# Design review: a minibinder against a Paenibacillus HEPN domain protein

This site on a HEPN domain-containing protein from Paenibacillus posed a problem of mixed chemistry. Its helices presented leucine, isoleucine, methionine and phenylalanine among polar and charged groups, and its loops were rich in acids and amides. An 83-residue helical binder had to cover the nonpolar surface while accommodating neighbours that prefer water. All structures and binding outcomes here were computed predictions, and none came from an experiment.

Target sequence: MARNWSKTEAHCNHQVDSTPRLQYHDNSTQPRSKHTPAYHMLHTTIMEYHQHANYHLKLAAIMSNHNQFKACLILCDWALSSMIKALYSYKYHSTHLPKELTMNDILPLVHTDTESGLDIALFIGTIQHISSVEEFDQDQTQKPNNIEKLLQRTEEILKEIESRLNLA

Starting binder: MSKEEVIDKFIDALFDELKEEAKKKVKKLKKSGKSSSEINFLYQMLKFLTSKEVREILFKYLKSGSESPEKVAKILFKKLFII

Predicted structure:
């Protein structure tokens, strides 16, 4: 168990009812006490972000089927953001996330031994940028192929990140 | 010439090539009768990919050797032509 969880001071940790000292979360090993509310809270946080990501992806697919290009892009942005937050919580064992995750925050999260993560991070940045552009609200004749390609790539990235969360 | 100057010149050349390929794509979209929204979408992609923020990331990765110049170019062109 990572001790970093017990140093998380968010108010959500006060559900640990009879822990003798909150600031000195148990570093002695009692087999019966190692399943703490802090561990459960972290797992719940990761699962909620993961579920939100999949929910937004499903909604994005619905918008794509109705040629709602702007709505689809916004939902792709929300799906990617939620999954990155799940990955952040997973890698850093933290329920306390920055309000916004920048490209500099995302790059080390998506990096692996075999890939720098540049492709994934730049796609996420691209979706963030184009989803924020208001001019796209004016055009209702967008081609489904463009929407489908962006949606497909979003889904691929979500599945790749999901595989890194080790939720099984 | 310093390593940093070589990297800066490479990024300058890469951004110029992205802009030239975007111009060619715009001509094709106009000839095919595509709407102005598709051209604006391509413009916004180009604007992001050649932004100061992306430039700083590319410089950092090329300087550290975290990515090769060939892979950086492939990634940027792949994203520009996702449409």
């Amino acid at each position: 168990m990572a001790r970093n969880w017990s140093k998380t001071e968010a108010h959500c940790n006060h559900q640990v009812d009879s822990t003798p000292r909150l600031q000195y979360h148990d570093n002695s090993t009692q087999p019966r006490s190692k399943h703490t509310p802090a561990y459960h809270m972290l797992h719940t946080t990761i699962m909620e972000y993961h579920q939100h990501a999949n929910y937004h992806l499903k909604l994005a697919a619905i918008m794509s089927n109705h040629n709602q290009f702007k709505a689809c892009l916004i939902l792709c942005d929300w799906a990617l953001s939620s999954m990155i937050k799940a990955l952040y919580s997973y890698k850093y064992h933290s329920t306390h996330l920055p309000k916004e995750l920048t490209m500099n925050d995302i790059l080390p999260l998506v990096h692996t031994d075999t890939e720098s993560g540049l492709d994934i991070a730049l796609f996420i940045g691209t979706i963030q940028h184009i989803s924020s552009v208001e001019e796209f609200d004016q055009d209702q004749t967008q081609k489904p192929n463009n929407i489908e390609k962006l949606l497909q790539r979003t889904e691929e990235i979500l599945k790749e990140i999901e595989s890194r969360l080790n939720l099984a | 010439m310093s390593k940093e100057e070589v990297i800066d010149k490479f990024i300058d050349a890469l951004f110029d090539e992205l802009k030239e390929e975007a111009k060619k794509k715009v001509k094709k979209l106009k000839k095919s009768g595509k709407s102005s929204s598709e051209i604006n979408f391509l413009y916004q992609m180009l604007k992001f990919l050649t932004s100061k923020e992306v430039r700083e990331i590319l410089f950092k990765y090329l300087k550290s050797g975290s990515e090769s110049p060939e892979k950086v170019a492939k990634i940027l062109f792949k994203k520009l032509f996702i449409i």

Each variant was built on the working design, the best one up to that point, and compared with it. All replacements were in the binder, and residues numbered above 100 always belong to the target.

## The C-terminal helix and its flanking loops

The first variant was V72R + I83L. V72, in helix 4, had grazed target L118, while the terminal I83 had rested against N146. The pair amounted to a downgrade in predicted binding and was dropped. R72 found no steady partner, and L83 only brushed N146. Binder I57 and Y61 also lost contact with L107, and E67 lost its hydrogen bond to S116, suggesting a disturbance beyond the replaced residues.

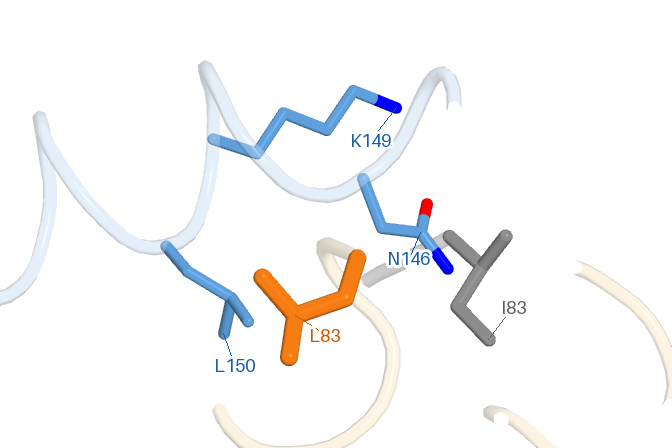
I83L beside target N146, K149 and L150, with the old side chain in gray, the new one in orange and target residues in blue. Only one of the repeated predictions is pictured each time, with dashes for its possible hydrogen bonds; the discussion ignores those that don't recur across predictions.

E67Q removed the charge from a binder loop residue that had hydrogen-bonded to target S116. The consequence was weakened predicted binding, so E67 stayed. Glutamine still lay against S116 but made no hydrogen bond; binder I57 also lost L107, although F48 gained M103. The carboxylate was probably the better acceptor for this serine.

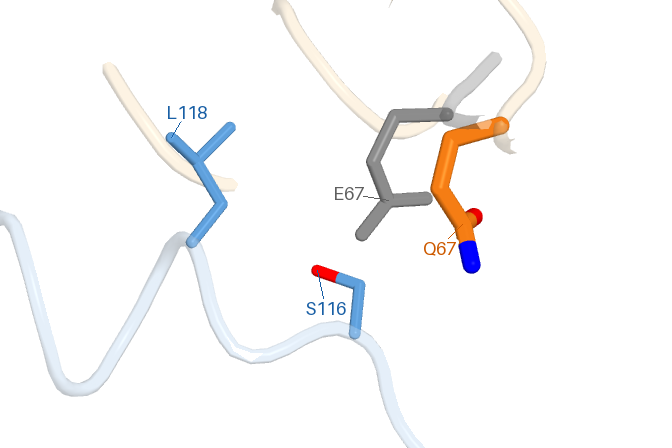
E67Q with target S116 and L118.

## Helices 2 and 3, from the target's F136 loop to M103

F41I changed a helix 2 residue whose ring had lain against target I130, F136 and L150. In this mutant, predicted binding was greatly enhanced, and it became the working design. I41 kept F136 and reached N146 and I147. Binder E38 gained packing and a backbone hydrogen bond with N146, and I83 met K149, although I82 lost L150. The smaller, branched side chain may have let helix 2 settle closer to N146 while still covering nonpolar surface.

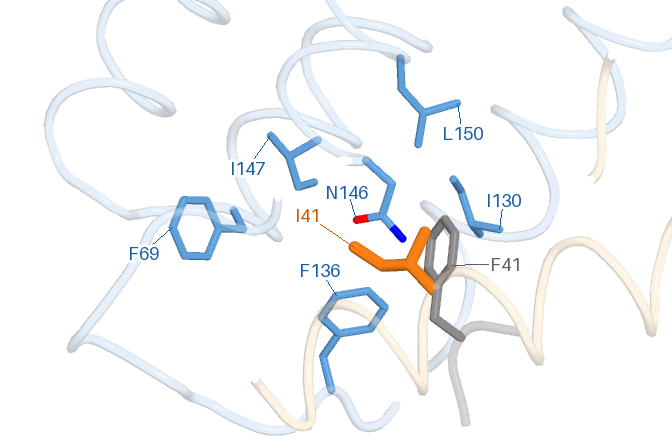
F41I among target F69, I130, F136, N146, I147 and L150.

E38P + Y61W altered both helices. E38 had contacted target P144, N145 and N146, with hydrogen bonds to the latter two, and Y61 had covered L107, S116 and L118. Predicted association was strongly disfavored relative to the working design, and the variant was discarded. It could not be placed reliably on the target, so its contacts were unknown. Proline lacks a backbone NH to donate and tryptophan needs more room than tyrosine, so either could have been responsible.

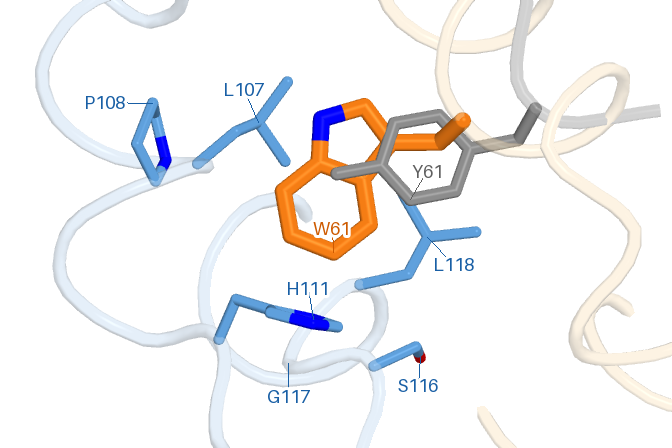
Y61W near target L107, H111, S116 and L118.

S37I replaced a helix 2 serine in light contact with target D137, D139 and P144. It made no appreciable difference to modelled binding and was not kept. Isoleucine settled against target F69, F136 and P144, while binder I83 lost K149. The new nonpolar contact may simply have offset that loss.

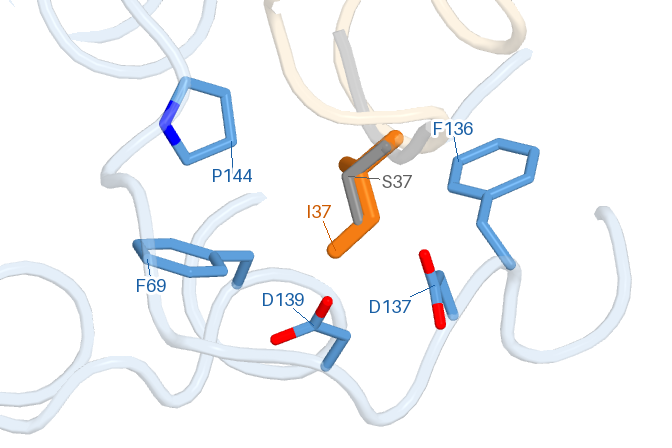
S37I with target F69, F136, D137, D139 and P144.

I41V + L76G shortened two side chains. I41 had engaged target F136, N146 and I147, whereas L76, in helix 4, had only skimmed L122. This counted as a downgrade to computed binding and was set aside. V41 no longer reached I147, and G76 had no steady target contact. Valine may have underfilled its space, or glycine may have loosened helix 4; the variant could not separate these effects.

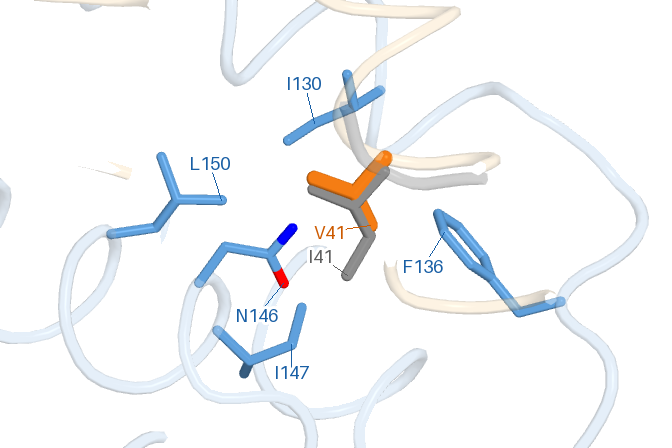
I41V among target I130, F136, N146, I147 and L150.

E53D shortened an acidic helix 3 residue that had just reached target M103. The predicted consequence was preserved binding, and the working design stood. D53 made no lasting target contact, while binder S36 gained a hydrogen bond to D137. Position 53 appeared too peripheral for this conservative replacement to matter.

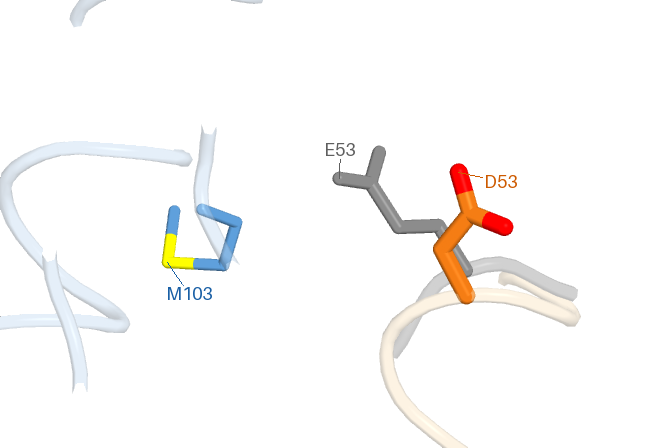
E53D beside target M103.

L49H put a polar ring in place of a helix 2 leucine that had made only glancing contact with target T126. The mutant's modelled binding was sharply diminished, and L49 was retained. Histidine found no steady target partner, and the binder shifted position. Binder K79 lost its hydrogen bond to the D119 backbone and its packing with L122 and F123. Leucine had probably supported the arrangement of the binder's helices, a role that target contacts alone would not reveal.

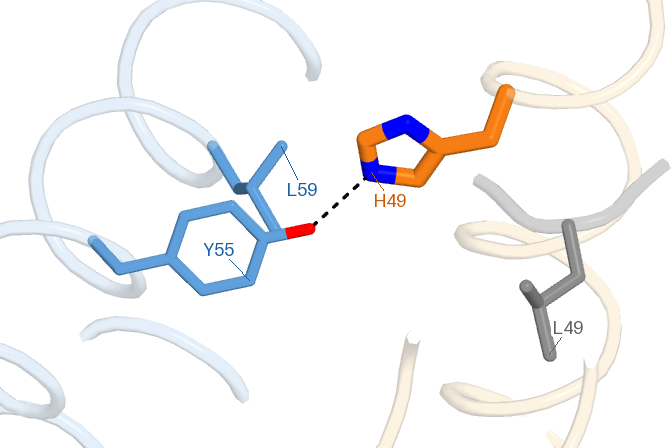
L49H with target Y55 and L59, the old binder superimposed on the new pose.

I41H + Y61Q made two positions more polar. I41 had sat against target F136, N146 and I147, and Y61 against L107, S116 and L118. For this binder, computed association was heavily disfavored, and neither replacement was kept. H41 contacted I130 instead, Q61 only grazed the tyrosine's partners, and binder E38 lost its hold on P144 and N146. New contacts from Q44 to H129 and from F48 to M103 evidently did not compensate. Poorer nonpolar packing at either position was a plausible cause.

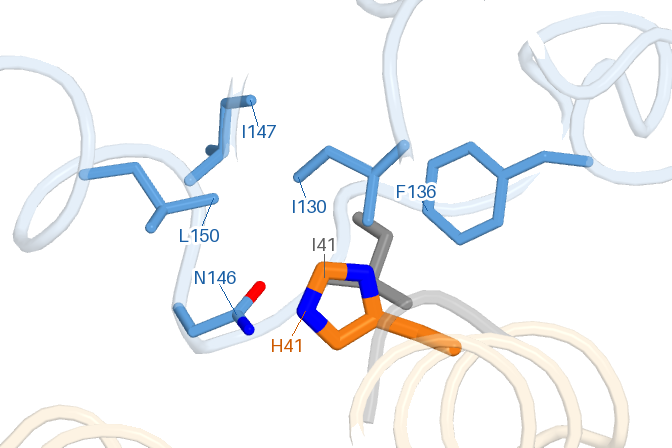
I41H among target I130, F136, N146, I147 and L150.

N40F replaced a helix 2 asparagine at the fringe of target F136 and D137. It made the binder engage the target better in the prediction and joined F41I in the working design. The ring lay against V133, F136 and D137, and binder M45 gained I130. Phenylalanine probably covered a nonpolar patch of the loop that the small amide had left open.

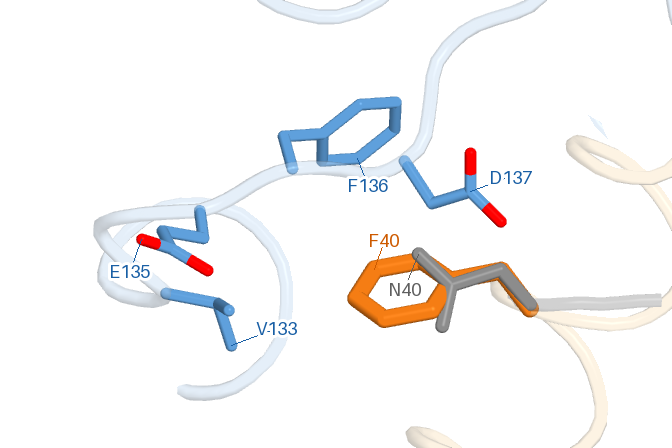
N40F beside target V133, E135, F136 and D137.

## The target helix from L118 to I130 and its flanks

K47S + I83V trimmed two lightly engaged residues: K47 in helix 2, near target H129, and I83, near N145, N146 and K149. The pair was neutral for predicted binding and was not carried forward. S47 still brushed H129 and V83 brushed K149, suggesting that neither position bore much load.

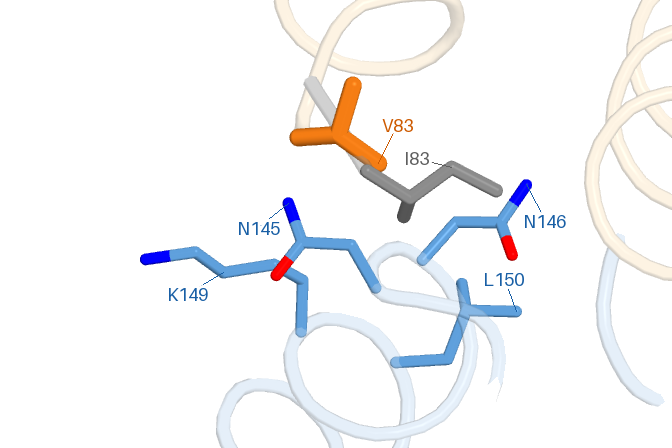
I83V near target N145, N146, K149 and L150.

Y61N + I75K changed residues sharing a patch. Y61 had covered target L107, S116 and L118, and I75, in helix 4, had met L118 and D119. The consequence was greatly weakened modelled binding, and both original residues stayed. N61 scarcely reached L107, while K75 hydrogen-bonded to S116 and kept D119 but gave up L118. Binder I57 lost L107, and K79 came close to the like-charged target R153. Uncovering the leucines probably cost more than the hydrogen bond returned, though neither replacement was tested alone.

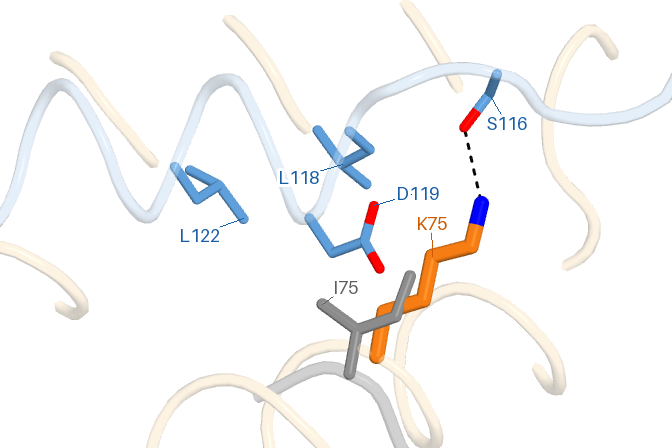
I75K with target S116, L118, D119 and L122.

Q44S + I83F changed a helix 2 glutamine that had hydrogen-bonded to target H129 and touched V133, along with the terminal residue loosely set near N145, N146 and K149. Predicted association was on par with the working design, which was retained. S44 made a backbone hydrogen bond to H129, F83 leaned on K149, and binder F40 gained E135. Either both positions were tolerant or their effects cancelled.

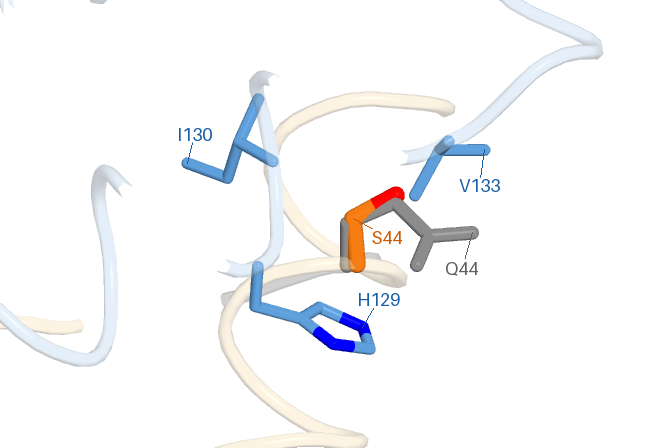
Q44S with target H129, I130 and V133.

K79F + I82V altered helix 4. K79 had formed a salt bridge with target D119, hydrogen-bonded to its backbone and lain along L122 and F123; I82 had grazed K149. The pair improved computed binding, and both replacements entered the working design. F79 kept L122 and F123 without the D119 interactions, while V82 remained marginal to K149. An aromatic ring may have suited that nonpolar surface better than lysine, whose charge is costly to remove from water. The contacts pointed to position 79, but its contribution was not isolated.

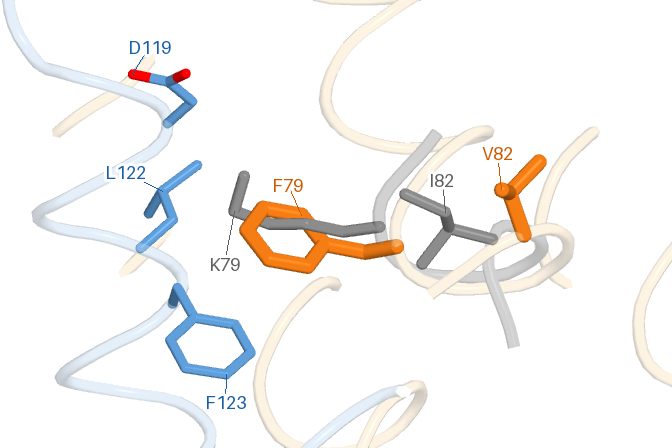
K79F + I82V with target D119, L122 and F123.

I41R + F79L replaced I41, by then against target F136, P144 and N146, and F79, against L122 and F123. This mutant's predicted binding was diminished, and it was dropped. R41 exchanged its packing for a salt bridge with E135, while binder S37 and E38 lost hydrogen bonds to the backbones of D139 and N145. L79 kept the ring's partners. Disruption around position 41 seemed the likelier cause, although leucine may also have contributed.

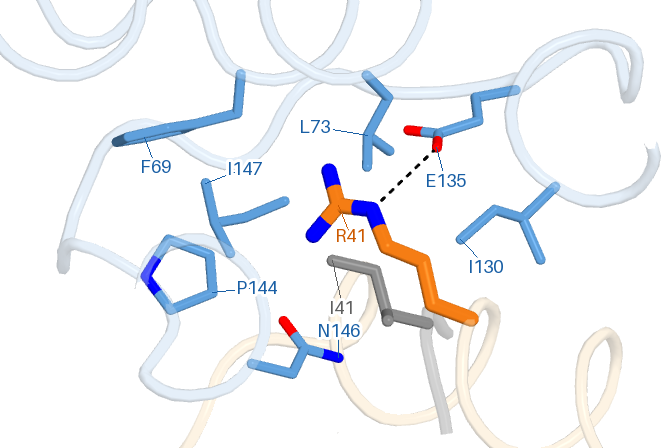
I41R among target F69, I130, E135, P144, N146 and I147.

F48M + I57L exchanged nonpolar residues for others. F48, in helix 2, had covered target G125, T126 and H129, and I57, in helix 3, had met M103 and L107. Modelled association was strongly disfavored relative to the working design, which stood. Both positions kept their partners, and M48 added M103, L57 added L118 and binder F79 added T126. The contacts therefore did not explain the loss; the shape of the flat ring or the branched isoleucine may have mattered.

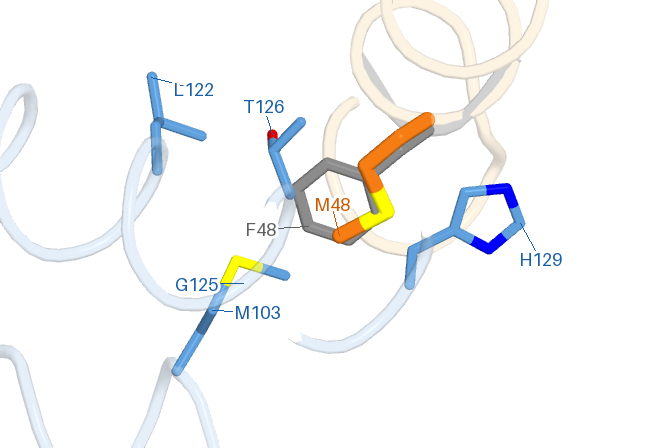
F48M with target M103, L122, G125, T126 and H129.

## The whole interface

The best design carried N40F + F41I + K79F + I82V. Its predicted binding was far better than that of the starting binder, and its interface was modelled with confidence.

Final binder: MSKEEVIDKFIDALFDELKEEAKKKVKKLKKSGKSSSEIFILYQMLKFLTSKEVREILFKYLKSGSESPEKVAKILFKFLFVI

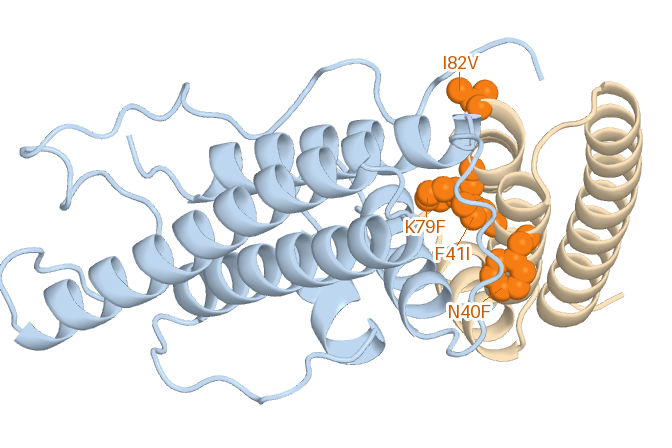
The final complex, with the target in pale blue, the binder in pale orange and side chains that differ from the start as orange spheres.

The predictions favored closely fitted nonpolar side chains bordered by hydrogen bonds. The clearest preferences were isoleucine at binder position 41 and phenylalanine at 40, both against target F136, along with glutamate at 67 for S116 and a supporting leucine at 49. Paired replacements suggested phenylalanine at 79 over L122 and F123, retention of F48 against G125, T126 and H129, and I57, Y61 and I75 across the surface formed by M103, L107 and L118. They also suggested preserving the hydrogen bonds from E38 to N145 and N146.

Binder positions 37, 44, 47, 53 and 83 accepted some change without gain. The predictions argued against histidine at 49 and glutamine at 67 and, less directly, against polar or charged replacements at 41, 61 and 75, or proline and glycine within the helices. Added contacts or a salt bridge were not enough to improve predicted binding, and were best not bought at the expense of nonpolar fit.